# Mutations in a minibinder against a Fusobacterium PucR domain

One leucine on the target, a PucR C-terminal helix-turn-helix domain-containing protein from Fusobacterium, meets both helices of the 63-residue starting binder. All structures and binding outcomes here come from a prediction model, and none has been measured in an experiment.

Target sequence: MDLELLFLNLKKNAIENFKNKVLENISEKDFEEFSNILSVYEEENGSVIHAAEKLFMHKNTLQYKLNKIKRLSGYDPRNLKDFTILSLAFKLKNLE

Starting binder: MSIEEAMRIIRAFVRQLLNLVQKLIKTDDEEEAEIYIEAIEALINEIEVMEDDMEDEEEEEED

Predicted complex (target, then binder):
């Protein structure tokens, strides 16, 4: 493997490591639920009230689940940078 | 800017980031990879600038 291909593979591995770090403590069952929550939260432009209505749950229940995502992933969905990290990782996993 | 407006912008950035990351994963061309990485870095920087601006506004709410 030449040096240029080694550099390219290292960068691709960094993307995989990023995805895995975000998801490593999230079970497959939780992943499906969290993916739906994050998707609706995004669709409703960060409105907990509107996202909770669309998910058929009380806003306090949705806040609890967003806190659970934060605890398991280390990233708070309500923070813009953290949401970008979460959304990217979850979408990459869903495309596998 | 409101959180709602920021999330609309973030939604567009996430779509662009996902597309660029997918292209980066698939390419074997170092020059293409550099282009994709530079675009990714630029988008991440814009998100960080947006977040910093909003944090200044939120900091006043705690006082």
């Amino acid at each position: 493997m030449d040096l240029e291909l080694l550099f390219l593979n290292l960068k691709k591995n960094a993307i995989e490591n990023f995805k895995n770090k975000v998801l490593e403590n999230i079970s497959e069952k939780d992943f499906e639920e969290f993916s739906n929550i994050l998707s609706v939260y995004e669709e409703e432009n960060g409105s907990v009230i509107h996202a909770a209505e669309k998910l058929f749950m009380h806003k306090n229940t949705l806040q609890y689940k967003l806190n659970k995502i934060k605890r398991l992933s280390g990233y708070d969905p309500r923070n813009l940078k953290d949401f970008t990290i979460l959304s990217l990782a979850f979408k990459l996993k869903n495309l596998e | 800017m409101s959180i709602e407006e920021a999330m609309r912008i973030i939604r567009a950035f996430v779509r662009q980031l996902l597309n660029l990351v997918q292209k980066l994963i698939k390419t074997d061309d170092e020059e293409e990879a550099e282009i994709y990485i530079e675009a990714i870095e630029a988008l991440i920087n814009e998100i960080e600038v947006m977040e910093d601006d909003m944090e200044d506004e939120e900091e006043e709410e705690e006082d």

That leucine is Leu80. The binder's first helix runs from it, past target Phe83, Leu88 and Leu92, toward target Ile15. A loop then passes target Lys12, and the second helix returns toward target Asn79 and Lys81. Every mutation is in the binder, and each variant is compared with the parent sequence, the best design up to that point.

1. Mutating isoleucine 10 to threonine and isoleucine 25 to valine is predicted to diminish binding sharply. In the first helix, Ile10 rests against target Leu80 and Phe83, which the smaller, polar threonine only grazes. Val25 keeps both the contact with target Ile15 and the backbone hydrogen bond to target Lys12, so position 10 is the likelier cause.

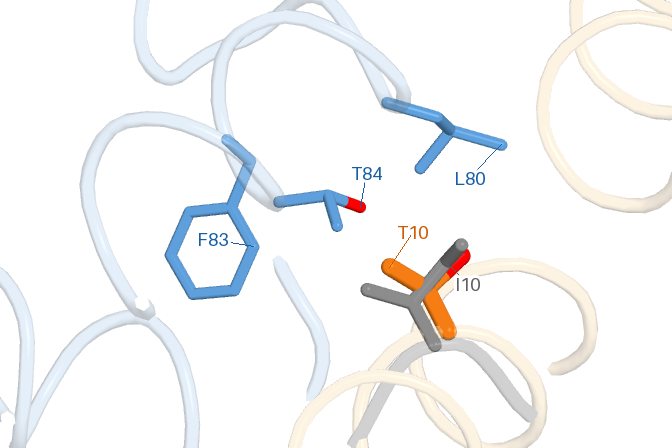
Isoleucine 10 to threonine near target Leu80, Phe83 and Thr84, with the old side chain gray, the new one orange and target residues blue. Each close-up shows one of several predicted models, with close polar atoms joined by dashes; some don't hold up in repeat predictions, and the text doesn't count them.

2. The variant with alanine 6 to phenylalanine and methionine 54 to leucine ranks far lower. Both original residues touch target Leu80, one from each helix. Bulkier or branched replacements may crowd it, but the variant cannot be placed reliably on the target, so this remains a guess.

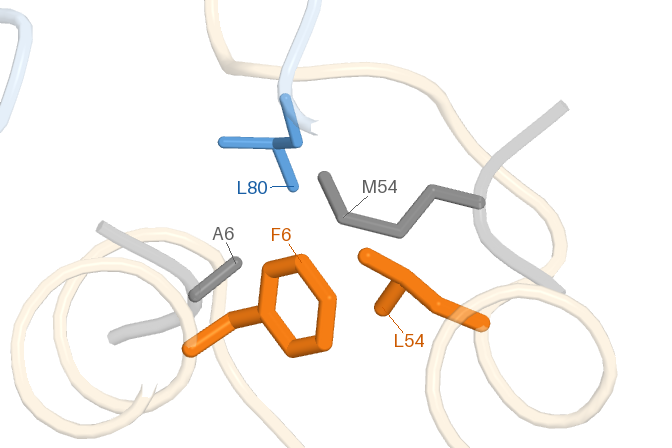
Alanine 6 to phenylalanine and methionine 54 to leucine, with target Leu80.

3. Changing alanine 6 to proline and isoleucine 25 to arginine is expected to hurt. Arg25 trades the contacts with target Lys12 and Ile15 for salt bridges to target Glu16 and Glu96, and sits near the like charge of target Lys19. Pro6 still touches target Leu80 but may distort the helix, since neighboring Met7 loses target Gly46 and Leu80.

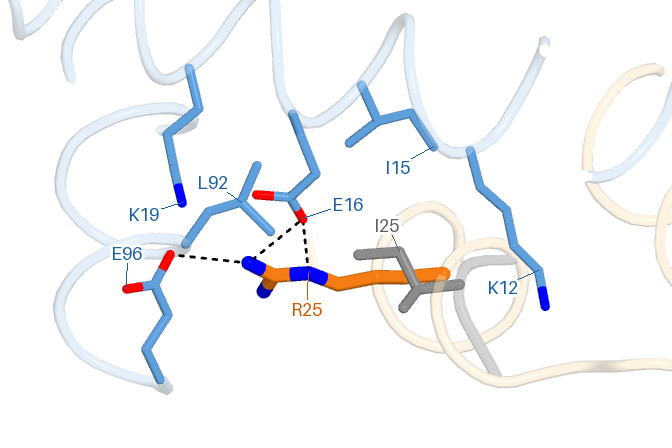
Isoleucine 25 to arginine, with target Lys12, Ile15, Glu16, Lys19 and Glu96.

4. Together, arginine 8 to lysine and arginine 11 to serine are predicted to boost binding. Lys8 lies against target Asn45, as the arginine does. Ser11 keeps the contact with target Glu42 and adds a hydrogen bond, suggesting that a short hydroxyl side chain suits this carboxylate. Both mutations enter the parent sequence.

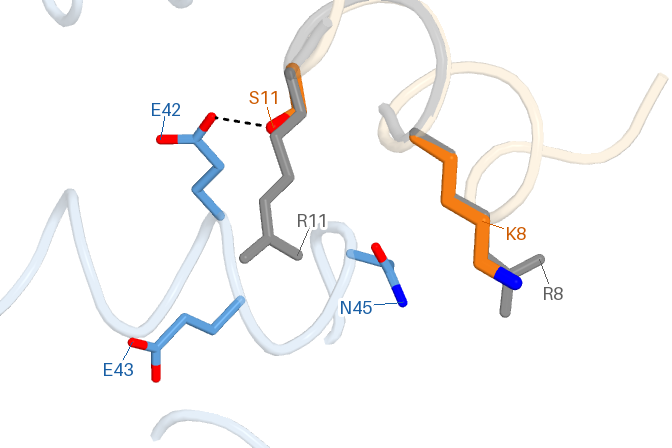
Arginine 11 to serine and arginine 8 to lysine, with target Glu42, Glu43 and Asn45.

5. Lysine 8 to serine with glutamine 22 to phenylalanine is predicted to be very damaging. Ser8 hardly reaches target Asn45, whereas Phe22 retains the glutamine's contact with target Leu95 and adds Leu92. Lost reach at position 8 may contribute, though the contacts do not account for so large a drop.

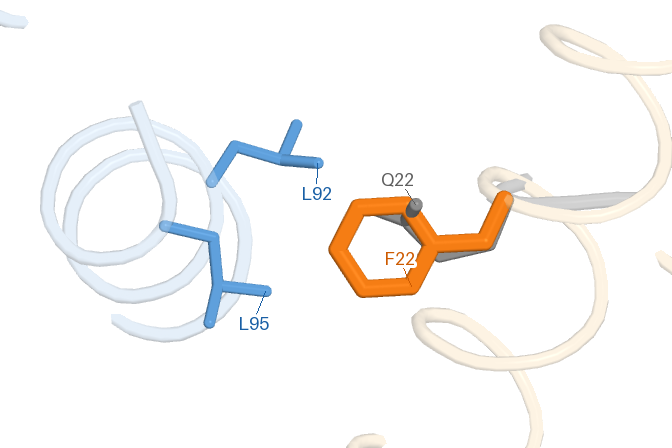
Glutamine 22 to phenylalanine beside target Leu92 and Leu95.

6. Mutating threonine 27 to asparagine and aspartate 29 to glycine gives a variant that ranks much lower. In the parent's loop, Thr27 makes a backbone hydrogen bond to target Lys12 and Asp29 brushes target Leu8. No dependable binding geometry emerges for the variant, perhaps because the loop becomes more flexible or changes shape.

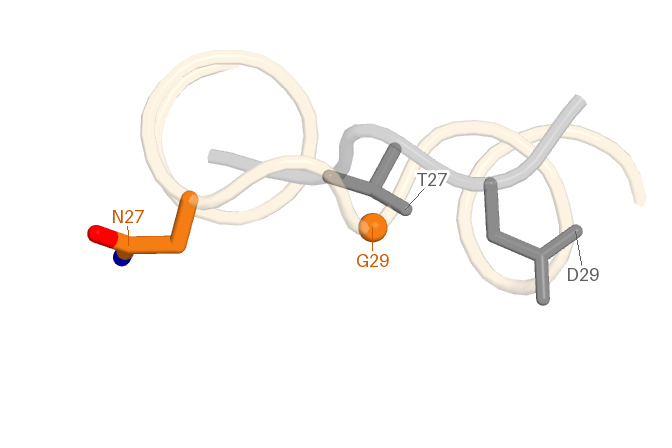
Threonine 27 to asparagine and aspartate 29 to glycine, with the variant overlaid on the parent's pose and no target residue near enough to draw.

7. Methionine 7 to glycine and isoleucine 10 to asparagine are expected to hurt severely. Met7 normally nestles among target Tyr41, Asn45, Gly46, Leu80 and Phe83, and Ile10 also covers the last two. The variant's position on the target is uncertain, plausibly because it strips nonpolar cover from this patch, while glycine also tends to destabilize helices.

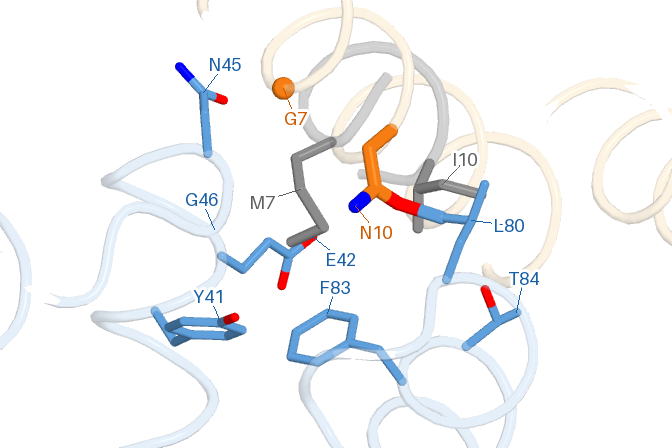
Methionine 7 to glycine and isoleucine 10 to asparagine, with target Tyr41, Asn45, Gly46, Leu80 and Phe83.

8. With isoleucine 25 to threonine and alanine 33 to leucine, the design ranks lower. Thr25 makes only faint contact with target Lys12 and Ile15, probably because it offers less hydrocarbon surface. On the second helix, Leu33 reaches target Leu8 more fully than alanine does, without any net benefit.

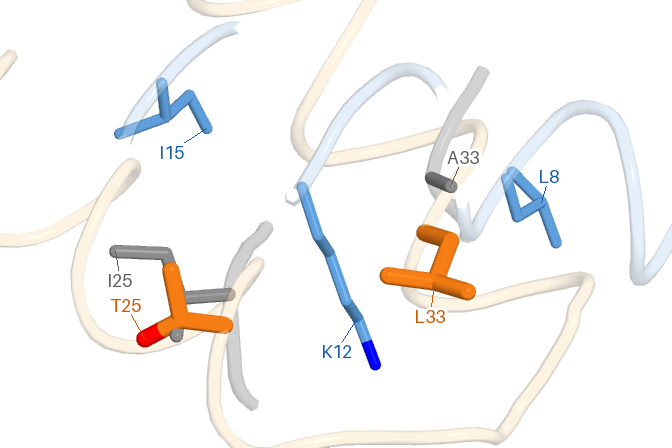
Isoleucine 25 to threonine and alanine 33 to leucine, with target Leu8, Lys12 and Ile15.

9. Isoleucine 3 to phenylalanine and lysine 26 to glutamine are predicted to be tolerated, with no clear gain. Ile3 only skims target Asn45, while the ring reaches target Gly46, Arg78 and Leu80. Position 26 remains marginal to target Lys12. Extra contact at this edge appears to add little, and the parent sequence stays.

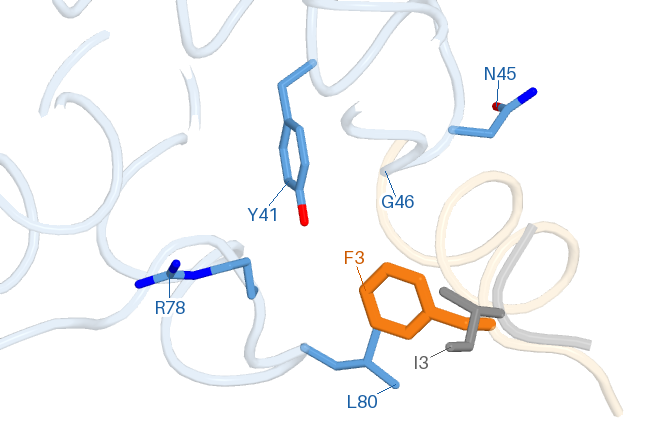
Isoleucine 3 to phenylalanine, with target Asn45, Gly46, Arg78 and Leu80.

10. Changing lysine 8 to aspartate and leucine 24 to threonine is predicted to diminish binding. Like serine, Asp8 largely loses target Asn45, and it brings negative charge to an acidic stretch of the target. Thr24 still meets target Ile15, but with less nonpolar surface. Either mutation could be responsible.

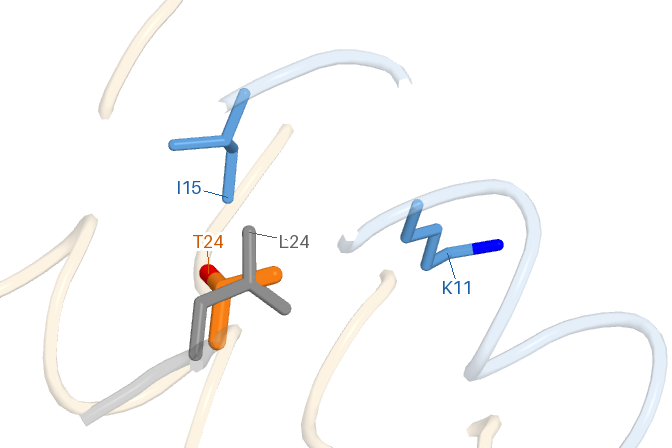
Leucine 24 to threonine near target Lys11 and Ile15.

11. The combination of isoleucine 25 to leucine and glutamate 34 to glycine ranks about level with the parent sequence. Leu25 lies against target Lys12 and Ile15, though without the backbone hydrogen bond, and Gly34 gives up a salt bridge to target Lys11. Neither polar link seems essential, and the parent is retained.

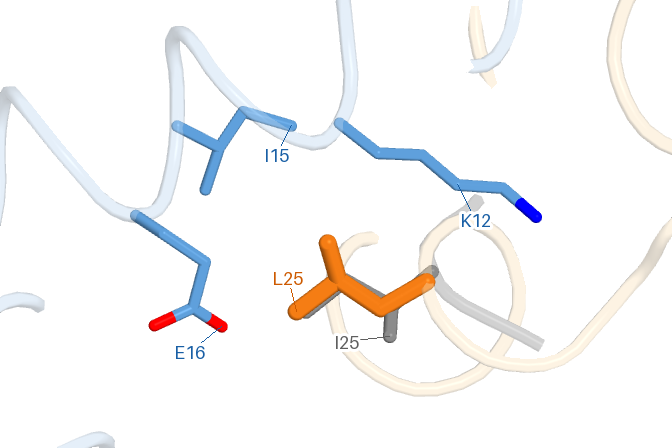
Isoleucine 25 to leucine, with target Lys12, Ile15 and Glu16.

12. Isoleucine 10 to valine with valine 14 to isoleucine is predicted to be advantageous. Val10 keeps target Leu80 but releases Phe83, which Ile14 picks up while holding target Thr84, Ser87 and Lys91. Binder Ala6 and Met7 lose target Leu80 as binder Ile47 gains it. Moving a methyl group one turn along the helix seems to improve the fit, and both mutations are carried forward.

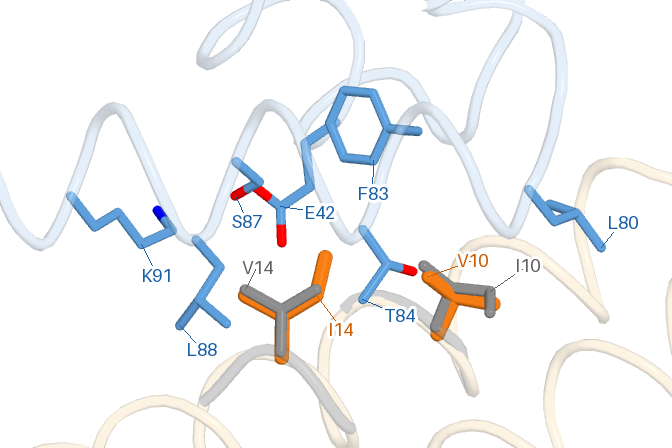
Valine 14 to isoleucine and isoleucine 10 to valine, with target Leu80, Phe83, Thr84, Ser87 and Lys91.

13. Mutating methionine 7 to leucine and alanine 33 to phenylalanine is expected to hurt badly. Leu7 retains target Asn45 and Phe83 but loses Tyr41, possibly because its branched side chain has less reach. Phe33 adds target Lys11 to an existing contact with target Phe7, yet binder Leu24 loses target Ile15, which may reflect crowding.

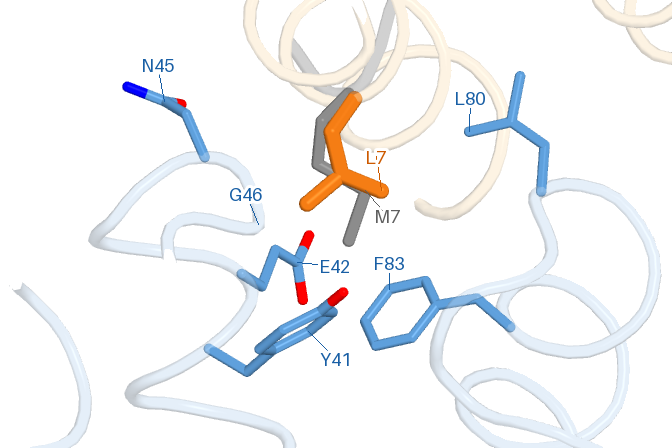
Methionine 7 to leucine, with target Tyr41, Asn45, Leu80 and Phe83.

14. A variant carrying methionine 7 to histidine and leucine 18 to aspartate ranks far lower. His7 touches target Asn45, Gly46 and Leu80 but leaves Tyr41 and Phe83. Asp18 keeps only target Lys91, abandoning Leu88, Leu92 and Leu95. Both mutations put polar groups where nonpolar ones met hydrophobic target residues, which probably explains the drop.

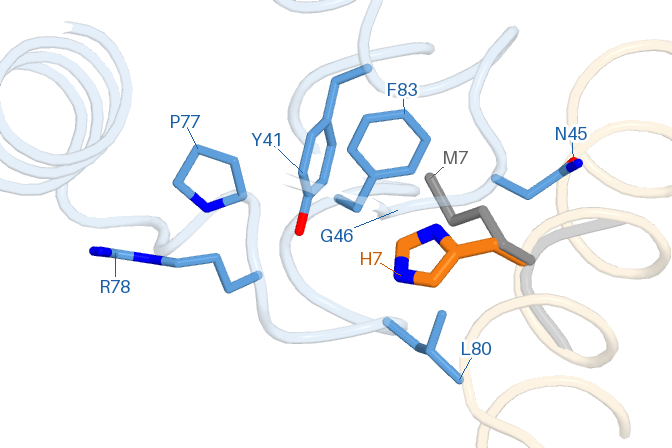
Methionine 7 to histidine, with target Tyr41, Asn45, Gly46, Leu80 and Phe83.

15. Isoleucine 14 to valine and glutamate 48 to tyrosine are predicted to be damaging. Val14 falls short of target Phe83, which binder Val10 does not cover either. Tyr48 still leans on target Lys81 but cannot form the glutamate's salt bridge. The two losses cannot be weighed separately.

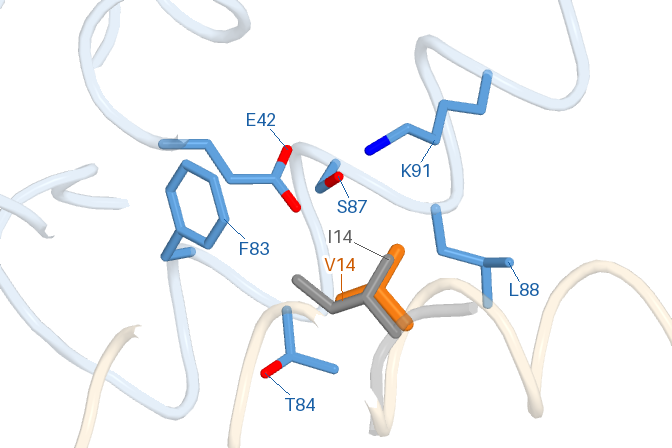
Isoleucine 14 to valine, with target Phe83, Thr84, Ser87 and Lys91.

16. Changing leucine 17 to tyrosine and valine 21 to leucine is predicted to diminish binding greatly. Tyr17 engages target Leu88, which Leu17 only brushes. Leu21 keeps target Leu92 but shifts from target Leu88 to Ile15. The contacts offer no clear explanation, though the larger side chains may overfill this region.

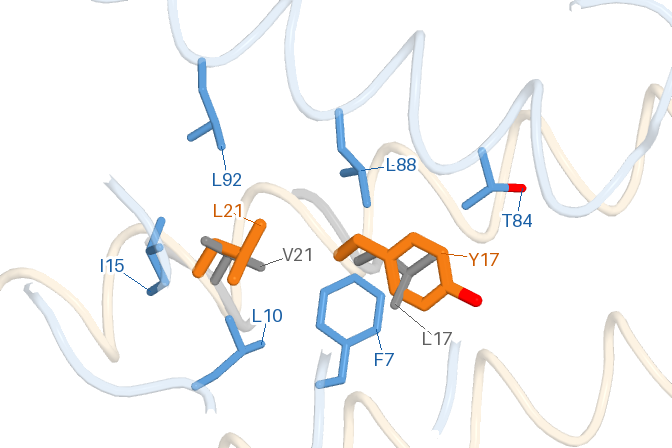
Valine 21 to leucine and leucine 17 to tyrosine, with target Ile15, Thr84, Leu88 and Leu92.

17. Leucine 17 to isoleucine with glutamate 51 to serine is expected to help. Ile17 settles against target Leu88 without added bulk, and binder Ile14 gains Leu88 while losing target Lys91. Ser51 preserves the hydrogen bond to target Asn79 and the contact with Leu80, and adds packing against target Lys81 and a hydrogen bond to its backbone. Either may improve the fit, and both join the parent sequence.

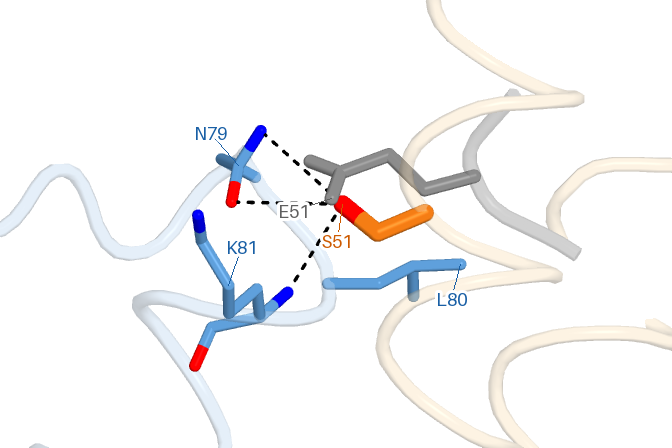
Glutamate 51 to serine, with target Asn79, Leu80 and Lys81.

18. Serine 11 to lysine and aspartate 56 to arginine leave the ranking essentially unchanged. Lys11 of the binder stays against target Glu42 but hydrogen-bonds to target Asn45 instead, so one polar link may substitute for the other. Position 56 has no lasting target contact in either form. Neither mutation is kept.

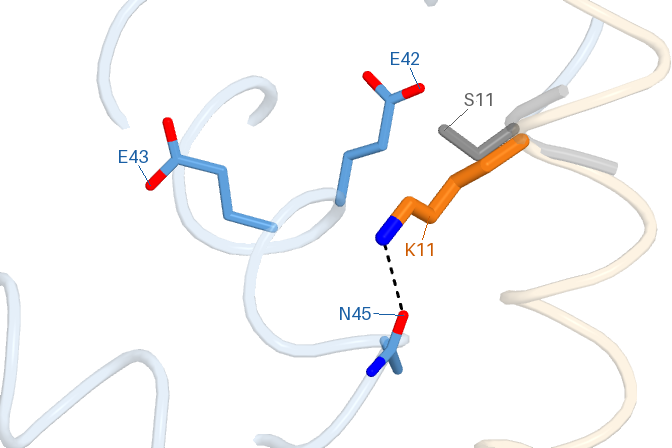
Serine 11 to lysine, with target Glu42, Glu43 and Asn45.

19. Methionine 7 to phenylalanine and glutamate 30 to valine are predicted to be tolerated, ranking about the same. The ring keeps all of the methionine's partners, including target Tyr41 and Phe83, and adds target Glu42. Val30 touches target Glu4 and removes a close pairing of like charges, but binder Ser51 loses its hydrogen bond to target Asn79. Gains and losses may cancel, and the parent sequence stands.

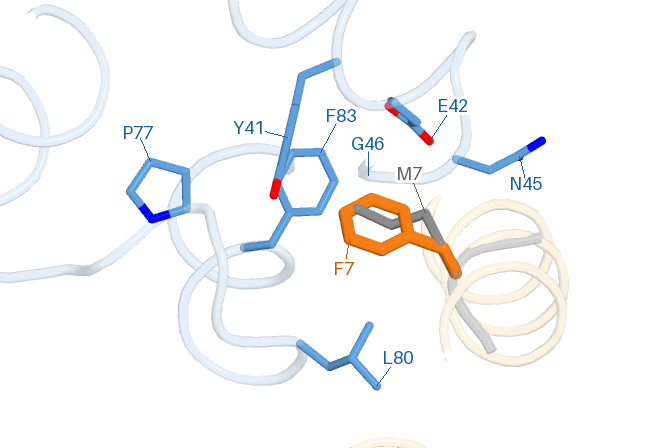
Methionine 7 to phenylalanine, with target Tyr41, Glu42, Asn45, Gly46, Leu80 and Phe83.

The best design is variant 17, which ranks far higher than the start and has a confidently predicted interface. It carries arginine 8 to lysine, isoleucine 10 to valine, arginine 11 to serine, valine 14 to isoleucine, leucine 17 to isoleucine and glutamate 51 to serine.

Final binder: MSIEEAMKIVSAFIRQILNLVQKLIKTDDEEEAEIYIEAIEALINEIEVMSDDMEDEEEEEED

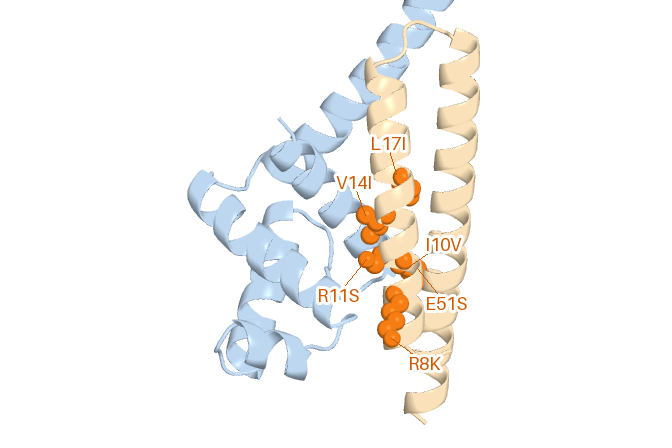
The final complex, with the target pale blue, the binder pale orange and the side chains that differ from the start as orange spheres.

Because the mutations come in pairs, preferences at single positions are inferences. The predictions favor a closely fitted nonpolar stripe along the binder's first helix. Position 7 suits methionine or phenylalanine, both of which reach target Tyr41 and Phe83. Val10 and Ile14 together cover target Leu80 and Phe83, while Ile17, Leu18 and Val21 cover target Leu88, Leu92 and Leu95. Leu24 and an isoleucine or leucine at position 25 suit target Ile15.

At the polar rim, the predictions favor lysine at binder position 8 against target Asn45, serine or lysine at 11 beside target Glu42, and serine at 51 by target Asn79 and Lys81. Glu48 and the original loop are best retained. The pattern argues against polar or charged residues in the nonpolar stripe, glycine or leucine at 7, short side chains at 8, proline at 6, and added bulk at 6, 17, 21 or 33.